# An antibody Fv against a dinitrogenase iron-molybdenum cofactor biosynthesis domain

The target is a dinitrogenase iron-molybdenum cofactor biosynthesis domain-containing protein from Chromatiales, possibly a single domain of it. Nothing here is measured: all structures and effects on binding are model predictions.

Target sequence: MRIAVSSQNLRTITAHAGKTRRFLIFEVDGAGTPREVEQLELPNGMALHDYHGPDHPLFTSGLDAVVTGSAGSNFVQRLARAGIRVHATSETDPLAALRALAAGEPLPPPVPHEH

Starting Fv: VH: QVQLKESGPGLVAPSQSLSITCTVSGFSLSASDVHWVRQPPGKGLEWLGIIDDYGDTYYDSALMSRLSISKDNSKSQVFLKMNSLQSTDTAMYYCASDGLDNNFALDYWGQGTLVTVSA VL: DVLMTQTPLSLPVSLGDQASISCRSSQIFPFESQSKVLEWYLQKPGQSPKLLIYKLSNRASGVPDRFSGSGSGTDFTLKISGVEAEDLGVYYCFQNLLDGSTFGGGTQLEIK

The two are predicted to dock like this:
Amino acid sequence: MRIAVSSQNLRTITAHAGKTRRFLIFEVDGAGTPREVEQLELPNGMALHDYHGPDHPLFTSGLDAVVTGSAGSNFVQRLARAGIRVHATSETDPLAALRALAAGEPLPPPVPHEH
Amino acid sequence: QVQLKESGPGLVAPSQSLSITCTVSGFSLSASDVHWVRQPPGKGLEWLGIIDDYGDTYYDSALMSRLSISKDNSKSQVFLKMNSLQSTDTAMYYCASDGLDNNFALDYWGQGTLVTVSA
Amino acid sequence: DVLMTQTPLSLPVSLGDQASISCRSSQIFPFESQSKVLEWYLQKPGQSPKLLIYKLSNRASGVPDRFSGSGSGTDFTLKISGVEAEDLGVYYCFQNLLDGSTFGGGTQLEIK
């Protein structure tokens, strides 16, 4: 499994996946062990919220899923059309979230967004 | 030609507030990040904070209670405000941006504006 | 915030020497990607800083190939092969994180 984590600070799971320009990319093996394999860094103006082209880097990176602190319904729908699942969570530790997903365990739910 | 220019008050009394304007040209604030950096005389560079292309702000943790960054995209201006000035806030103040280079770095810097906090 | 410590504070050289400047993070980065957002800047007397290296090892436009950046974990290095007079000034490392960016304390490169 190839999973991207929205991470503006490259340390924790951050919110607002559609506005995010930095993603940590992990591969999760058959034993459920996550390993960081690369960083996806989007240029200014290419966060998915602002880019509507068909060949966005999120769609061409071979991802099975995205883990994020929050994502809008448009983000989720666009990724679903590309076969990419979106997991929103209040978990801030990328490795903890990825281990839970690999084990089939529920993630803590996302923090309700403010108006 | 990407350019940034700071404009500040020069001299400010202690306990007052600092306001500096960064005017940019050659790129859009709606598509780039702007950082604020200061340098006390004879000392090193200190990162103060950032306003991103969406207008979200982040600050140095030690200074965040006194800092405010905002912008007006239509005027190509970014604003730094610092409250409760002390003599240790005397510094050259810079704004910097990646402009059009899309590498997240501080590729373009203003010339700086000196702010002196003195009675 | 992460503290970035530079050594040496002052580095006297002769022109043509090799120079090596170290930058060390106060915290272990949990992900290799954090170490890859390290930058180096040169500030010449009376001037604004200039970008030399971004993303650990990429030279900015117009920067000569005598400058090279490297590092992993908490330890980062800028090397200058064959120092020229235009290279003199203060070098800063900078960890470019969105919510906690930090400059190192600086290293003065100067003539012996």

Numbering runs sequentially along each chain, without an antibody numbering scheme. In the starting design, light-chain Phe31 of CDR-L1 lies against target Arg11, Leu24, Phe26, Glu36, Pro94 and Leu95. Light-chain Glu32 and Ser33 hydrogen-bond to target Glu36, and light-chain Lys55 forms a salt bridge with target Glu41. CDR-L3 meets target Gln8, Asn9 and Arg22, while the heavy-chain loops cover the region around target Lys19, Arg21, Asn44 and Asp50.

Each trial is built on and compared with the template, meaning the best design so far.

## CDR-L1 and the CDR3 loops

Trial 1, light-chain p.Phe31His, scores far below the template. Phenylalanine rests on a largely nonpolar patch that includes target Leu24, Phe26, Pro94 and Leu95, whereas the histidine variant cannot be placed reliably on the target. A smaller, more polar ring probably suits this surface poorly.

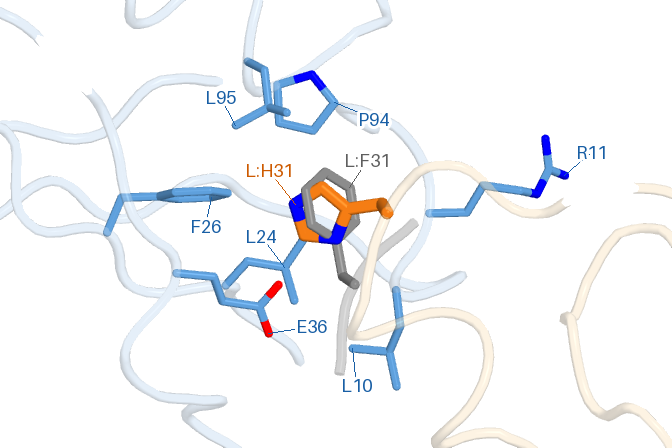
Light-chain p.Phe31His near target Leu24, Phe26, Pro94 and Leu95, with the old side chain gray, the new one orange and target residues blue. Only one of the repeated predictions is pictured each time, with dashes for its possible hydrogen bonds; the discussion ignores those that don't recur across predictions.

Trial 2 pairs heavy-chain p.Phe104Leu with light-chain p.Ser33Leu and is computed to be strongly unfavorable. In the template, Phe104 lies along target Arg21, Arg22 and Glu41, and Ser33 hydrogen-bonds to target Glu36. The mutations remove an aromatic face and a hydroxyl, and no dependable binding mode emerges. Either change could be responsible.

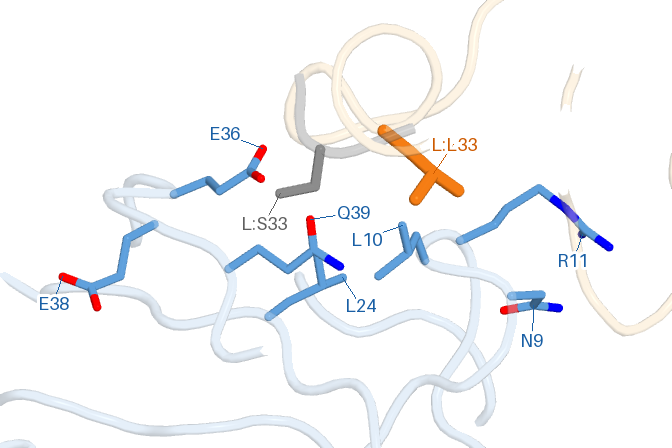
Light-chain p.Ser33Leu, overlaid on the earlier design's pose, near target Leu10, Glu36 and Gln39.

In trial 3, light-chain p.Asp99Gln, predicted affinity is lower. Aspartate sits against target Asn9 and hydrogen-bonds to it; with the longer, neutral glutamine, the Fv's position becomes uncertain. A short carboxylate may fit this spot better.

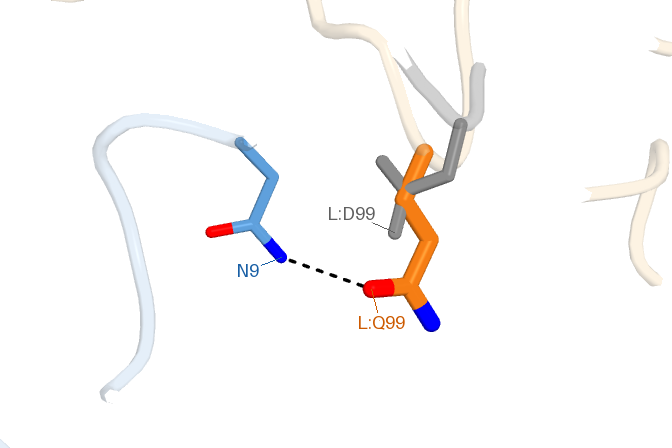
Light-chain p.Asp99Gln beside target Asn9.

## The heavy chain around target Arg21 and Asn44

Trial 4, heavy-chain p.Asp98Asn, outperforms the template in silico. The aspartate in CDR-H3 only grazes target Asn44, but asparagine hydrogen-bonds to it, and light-chain Leu98 also settles against target Arg22. An amide can both donate and accept hydrogen bonds and costs less to bury than a charge, which may explain the gain. The mutation is carried forward.

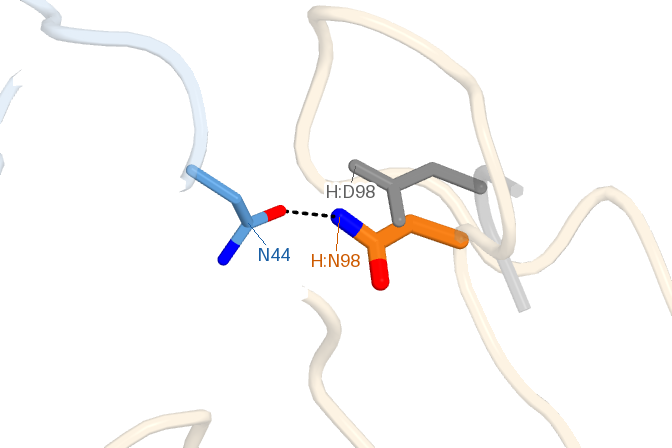
Heavy-chain p.Asp98Asn beside target Asn44.

Trial 5 combines heavy-chain p.Asp53Asn and p.Asp101Glu, and predicted affinity is higher. Position 53 gives up a salt bridge with target Arg21 for a glancing contact with target Asp50, while position 101 only brushes target Asn44 before and after. Elsewhere, heavy-chain Asn102 gains a hydrogen bond to the target Asn44 backbone, and light-chain Asp99 gains a salt bridge with target Arg11. The contacts gained in trial 4 disappear.

The benefit may come from this wider rearrangement, and neither mutation can be credited alone. Both join the template.

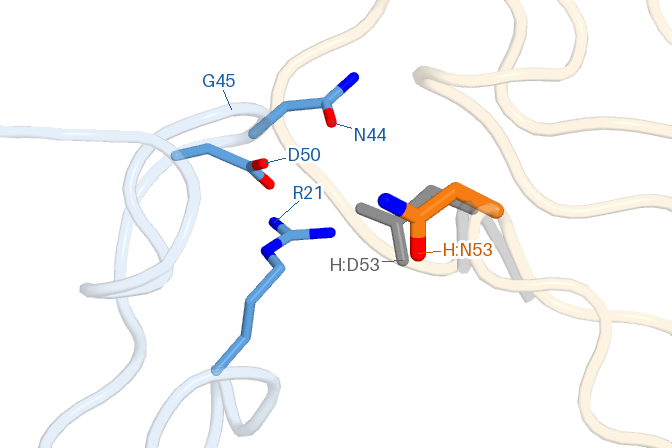
Heavy-chain p.Asp53Asn with target Arg21, Asn44 and Asp50.

## CDR-L1 and the CDR2 loops

Trial 6, light-chain p.Gln34Glu, is computed to be unfavorable. Like glutamine, glutamate lies against target Leu10 and Arg11, and it adds a salt bridge to the arginine. However, light-chain Ser33 loses contact with target Leu10, and the heavy-chain Ala31 backbone loses its hydrogen bond to target Asn44. The ion pair may not repay the cost of stripping water from a carboxylate beside a leucine.

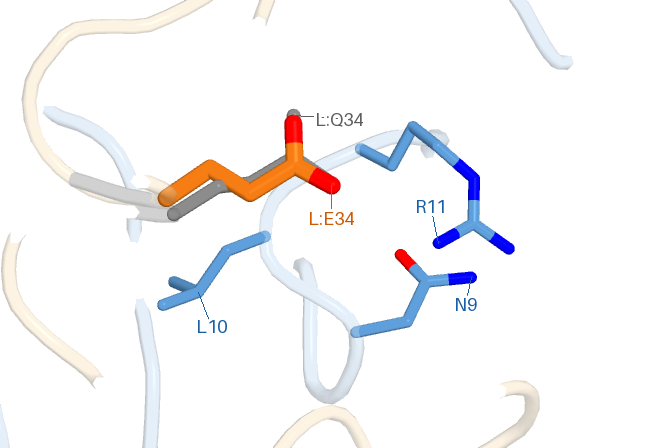
Light-chain p.Gln34Glu with target Asn9, Leu10 and Arg11.

With heavy-chain p.Tyr54Ala and light-chain p.Lys55Asn, trial 7 underperforms in silico. Tyr54 contacts target Lys19, His49 and Asp50, hydrogen-bonding to the last; alanine instead touches target His16 and Lys19. Asn55 scarcely reaches target Glu41, so that salt bridge is gone. New hydrogen bonds from heavy-chain Asn53 and Asp56 apparently do not compensate, though the two mutations' effects cannot be separated.

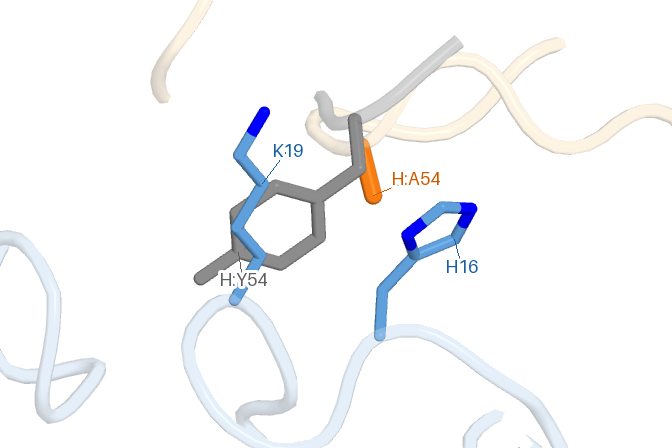
Heavy-chain p.Tyr54Ala near target His16 and Lys19, with the old binder overlaid on the new pose.

Trial 8, heavy-chain p.Tyr54Glu with light-chain p.Ser33Lys, scores well below the template. The variant has no trustworthy placement, so its contacts are unknown. Glutamate could put a negative charge near target Asp50, and lysine removes the small hydroxyl that bonds to target Glu36. Either might disrupt the fit.

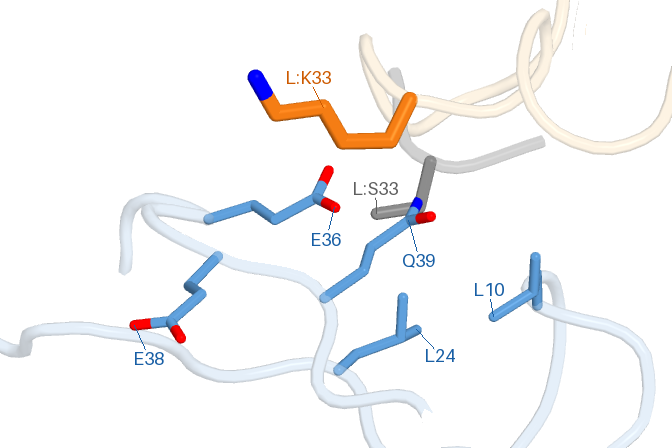
Light-chain p.Ser33Lys with target Leu10, Glu36, Glu38 and Gln39.

Trial 9, heavy-chain p.Asp52Trp, is computed to be favorable. The aspartate has no consistent target contact, while tryptophan reaches target Gln8, Asn9 and Thr14. Its broad ring plausibly fills unused space against these uncharged polar loop residues.

Heavy-chain Asn53 now hydrogen-bonds to target Gln8 and the Lys19 backbone, and heavy-chain Ser32 takes over from Ala31 in bonding to target Asn44. Heavy-chain Tyr54 loses its bond to target Asp50, and light-chain Ser33 leaves target Leu10. Trp52 enters the template.

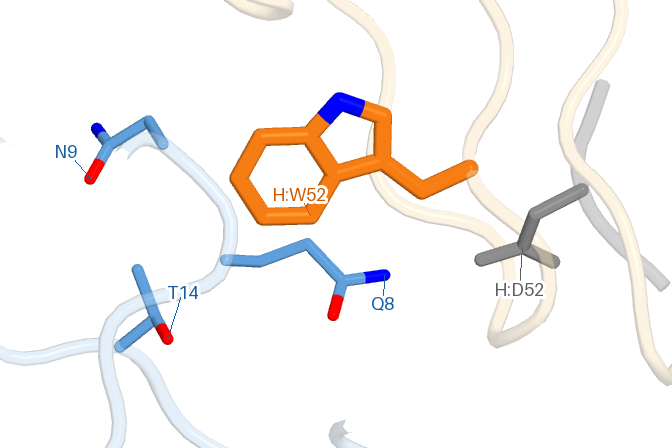
Heavy-chain p.Asp52Trp with target Gln8, Asn9 and Thr14.

## The light chain around target Arg11

For trial 10, light-chain p.Phe31Leu with light-chain p.Lys55Arg, predicted affinity is lower. Of the whole patch that phenylalanine covers, leucine retains only target Phe26. Arg55 keeps the salt bridge with target Glu41 and hydrogen-bonds to target Gln39, but brings its positive charge close to target Arg22. Lost packing and charge repulsion are both plausible causes.

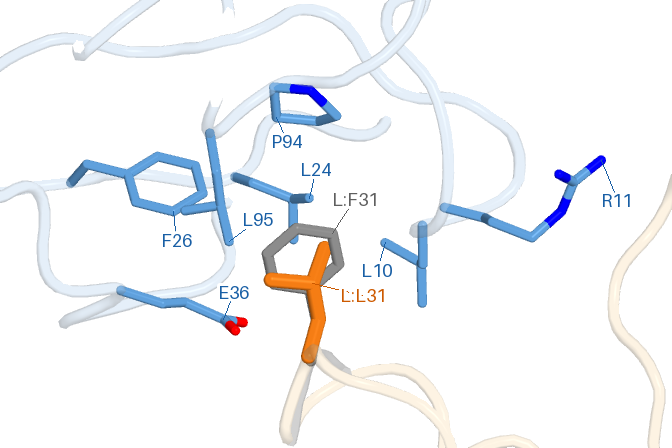
Light-chain p.Phe31Leu with target Arg11, Leu24, Phe26, Pro94 and Leu95.

Trial 11, light-chain p.Asp99His, underperforms by a wide margin in silico. Histidine preserves the packing and hydrogen bond with target Asn9 but loses the salt bridge with target Arg11. Heavy-chain Asn53 and Tyr54 also lose hydrogen bonds, to target Gln8 and the Ala15 backbone. Together with trial 3, this suggests that position 99 needs a compact acid as well as hydrogen bonding.

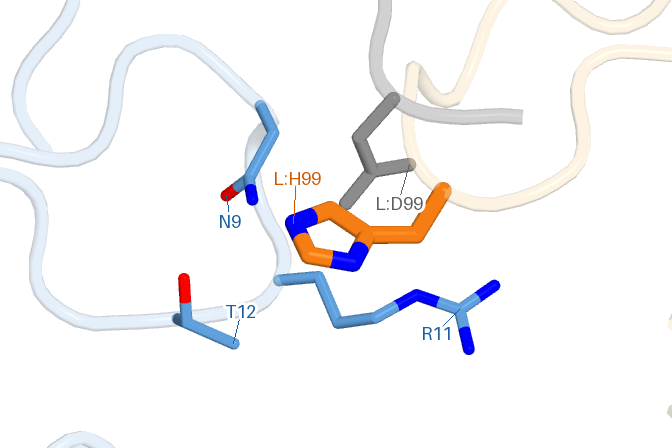
Light-chain p.Asp99His with target Asn9, Arg11 and Thr12.

Trial 12 applies light-chain p.Gln34Glu to the template that now carries heavy-chain Trp52, and it scores far below that template. Glutamate again forms a salt bridge with target Arg11, but this time loses glutamine's contact with target Leu10. In both backgrounds, the neutral amide seems the better neighbor for this partly nonpolar spot.

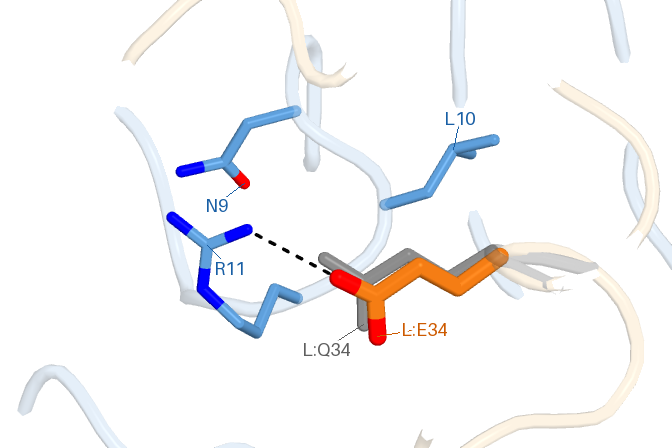
Light-chain p.Gln34Glu near target Asn9, Leu10 and Arg11.

## The strand-facing residues of CDR-L1, and CDR-H3

Trial 13, light-chain p.Phe31Tyr, is computed to be unfavorable. Tyrosine covers the same target residues as phenylalanine, and light-chain Ser33 regains contact with target Leu10, so the contacts do not explain the drop. The added hydroxyl may be costly to bury without a partner.

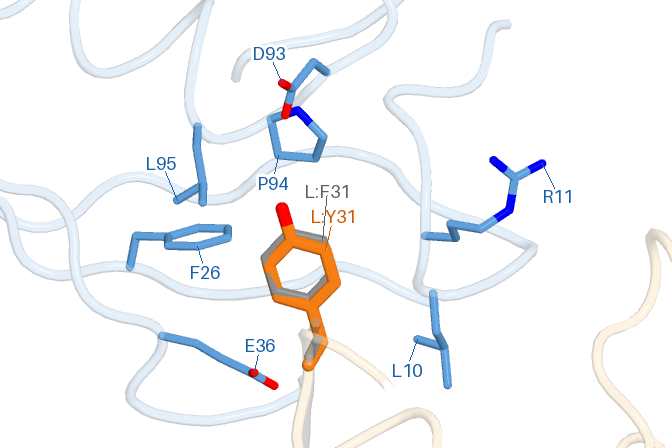
Light-chain p.Phe31Tyr with target Arg11, Phe26, Asp93, Pro94 and Leu95.

In trial 14, light-chain p.Ser33Arg, predicted affinity falls. Arginine forms a salt bridge with target Glu36, replacing serine's backbone and side-chain hydrogen bonds to it and its contact with target Gln39. Light-chain Lys36 moves against target Leu10 and Gln39, while light-chain Phe31 loses target Arg11 and Leu24. A large residue here probably shifts the loop, which would also fit the leucine and lysine variants.

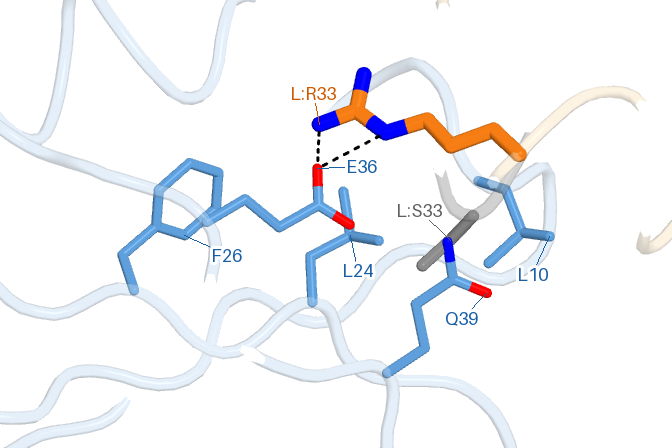
Light-chain p.Ser33Arg with target Leu24, Phe26, Glu36 and Gln39.

Trial 15, heavy-chain p.Asn102Ile, is computed to be strongly unfavorable. Isoleucine keeps the backbone hydrogen bond to target Arg21 and the packing against target Pro43, but cannot reproduce asparagine's bond to the target Asn44 backbone. Heavy-chain Asn53 also loses its bond to target Gln8. The side-chain amide appears to matter more here than extra nonpolar surface.

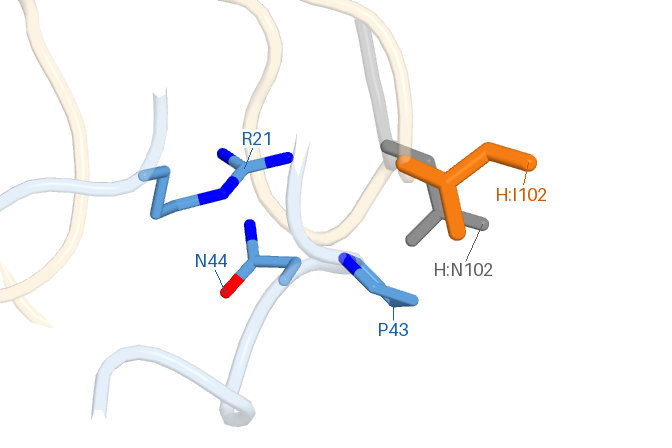
Heavy-chain p.Asn102Ile with target Arg21, Pro43 and Asn44.

## The resulting complex

The best design overall is the template from trial 9, carrying heavy-chain p.Asp52Trp, p.Asp53Asn, p.Asp98Asn and p.Asp101Glu with an unchanged light chain. Its predicted affinity is much higher than the starting design's, and its interface is modelled with confidence.

Final Fv: VH: QVQLKESGPGLVAPSQSLSITCTVSGFSLSASDVHWVRQPPGKGLEWLGIIWNYGDTYYDSALMSRLSISKDNSKSQVFLKMNSLQSTDTAMYYCASNGLENNFALDYWGQGTLVTVSA VL: DVLMTQTPLSLPVSLGDQASISCRSSQIFPFESQSKVLEWYLQKPGQSPKLLIYKLSNRASGVPDRFSGSGSGTDFTLKISGVEAEDLGVYYCFQNLLDGSTFGGGTQLEIK

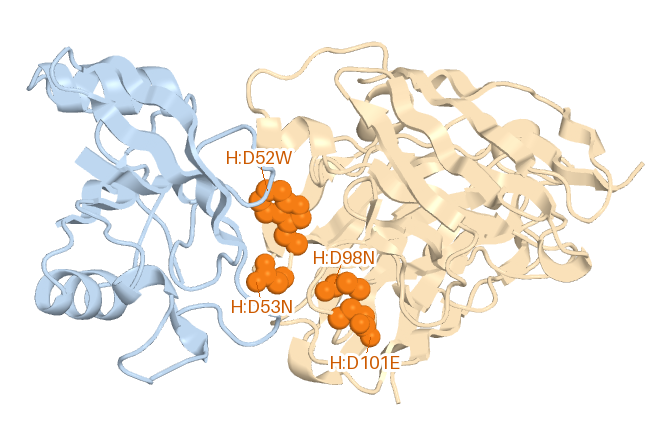
The whole final complex, with the target pale blue, the binder pale orange and side chains that differ from the start as orange spheres.

## What this target wants from a binder

On the light chain, the predictions favor phenylalanine at 31 for the target's Leu24, Phe26, Pro94 and Leu95 patch, with a small serine at 33 bonding to target Glu36. They prefer neutral glutamine at 34 beside target Leu10, and aspartate at 99 facing target Asn9 and Arg11.

On the heavy chain, they favor tryptophan at 52 against target Gln8, Asn9 and Thr14, and asparagines at 98 and 102 near target Asn44. Heavy-chain Asn53 and Glu101 are supported only as a pair. Heavy-chain Tyr54 and Phe104 and light-chain Lys55 look worth keeping, although each is changed only alongside another mutation.

The predictions argue against polar or smaller replacements for light-chain Phe31, bulk at light-chain 33, loss of the acid at light-chain 99 and a nonpolar side chain at heavy-chain 102. They also caution against adding a salt bridge at the expense of close packing and existing hydrogen bonds.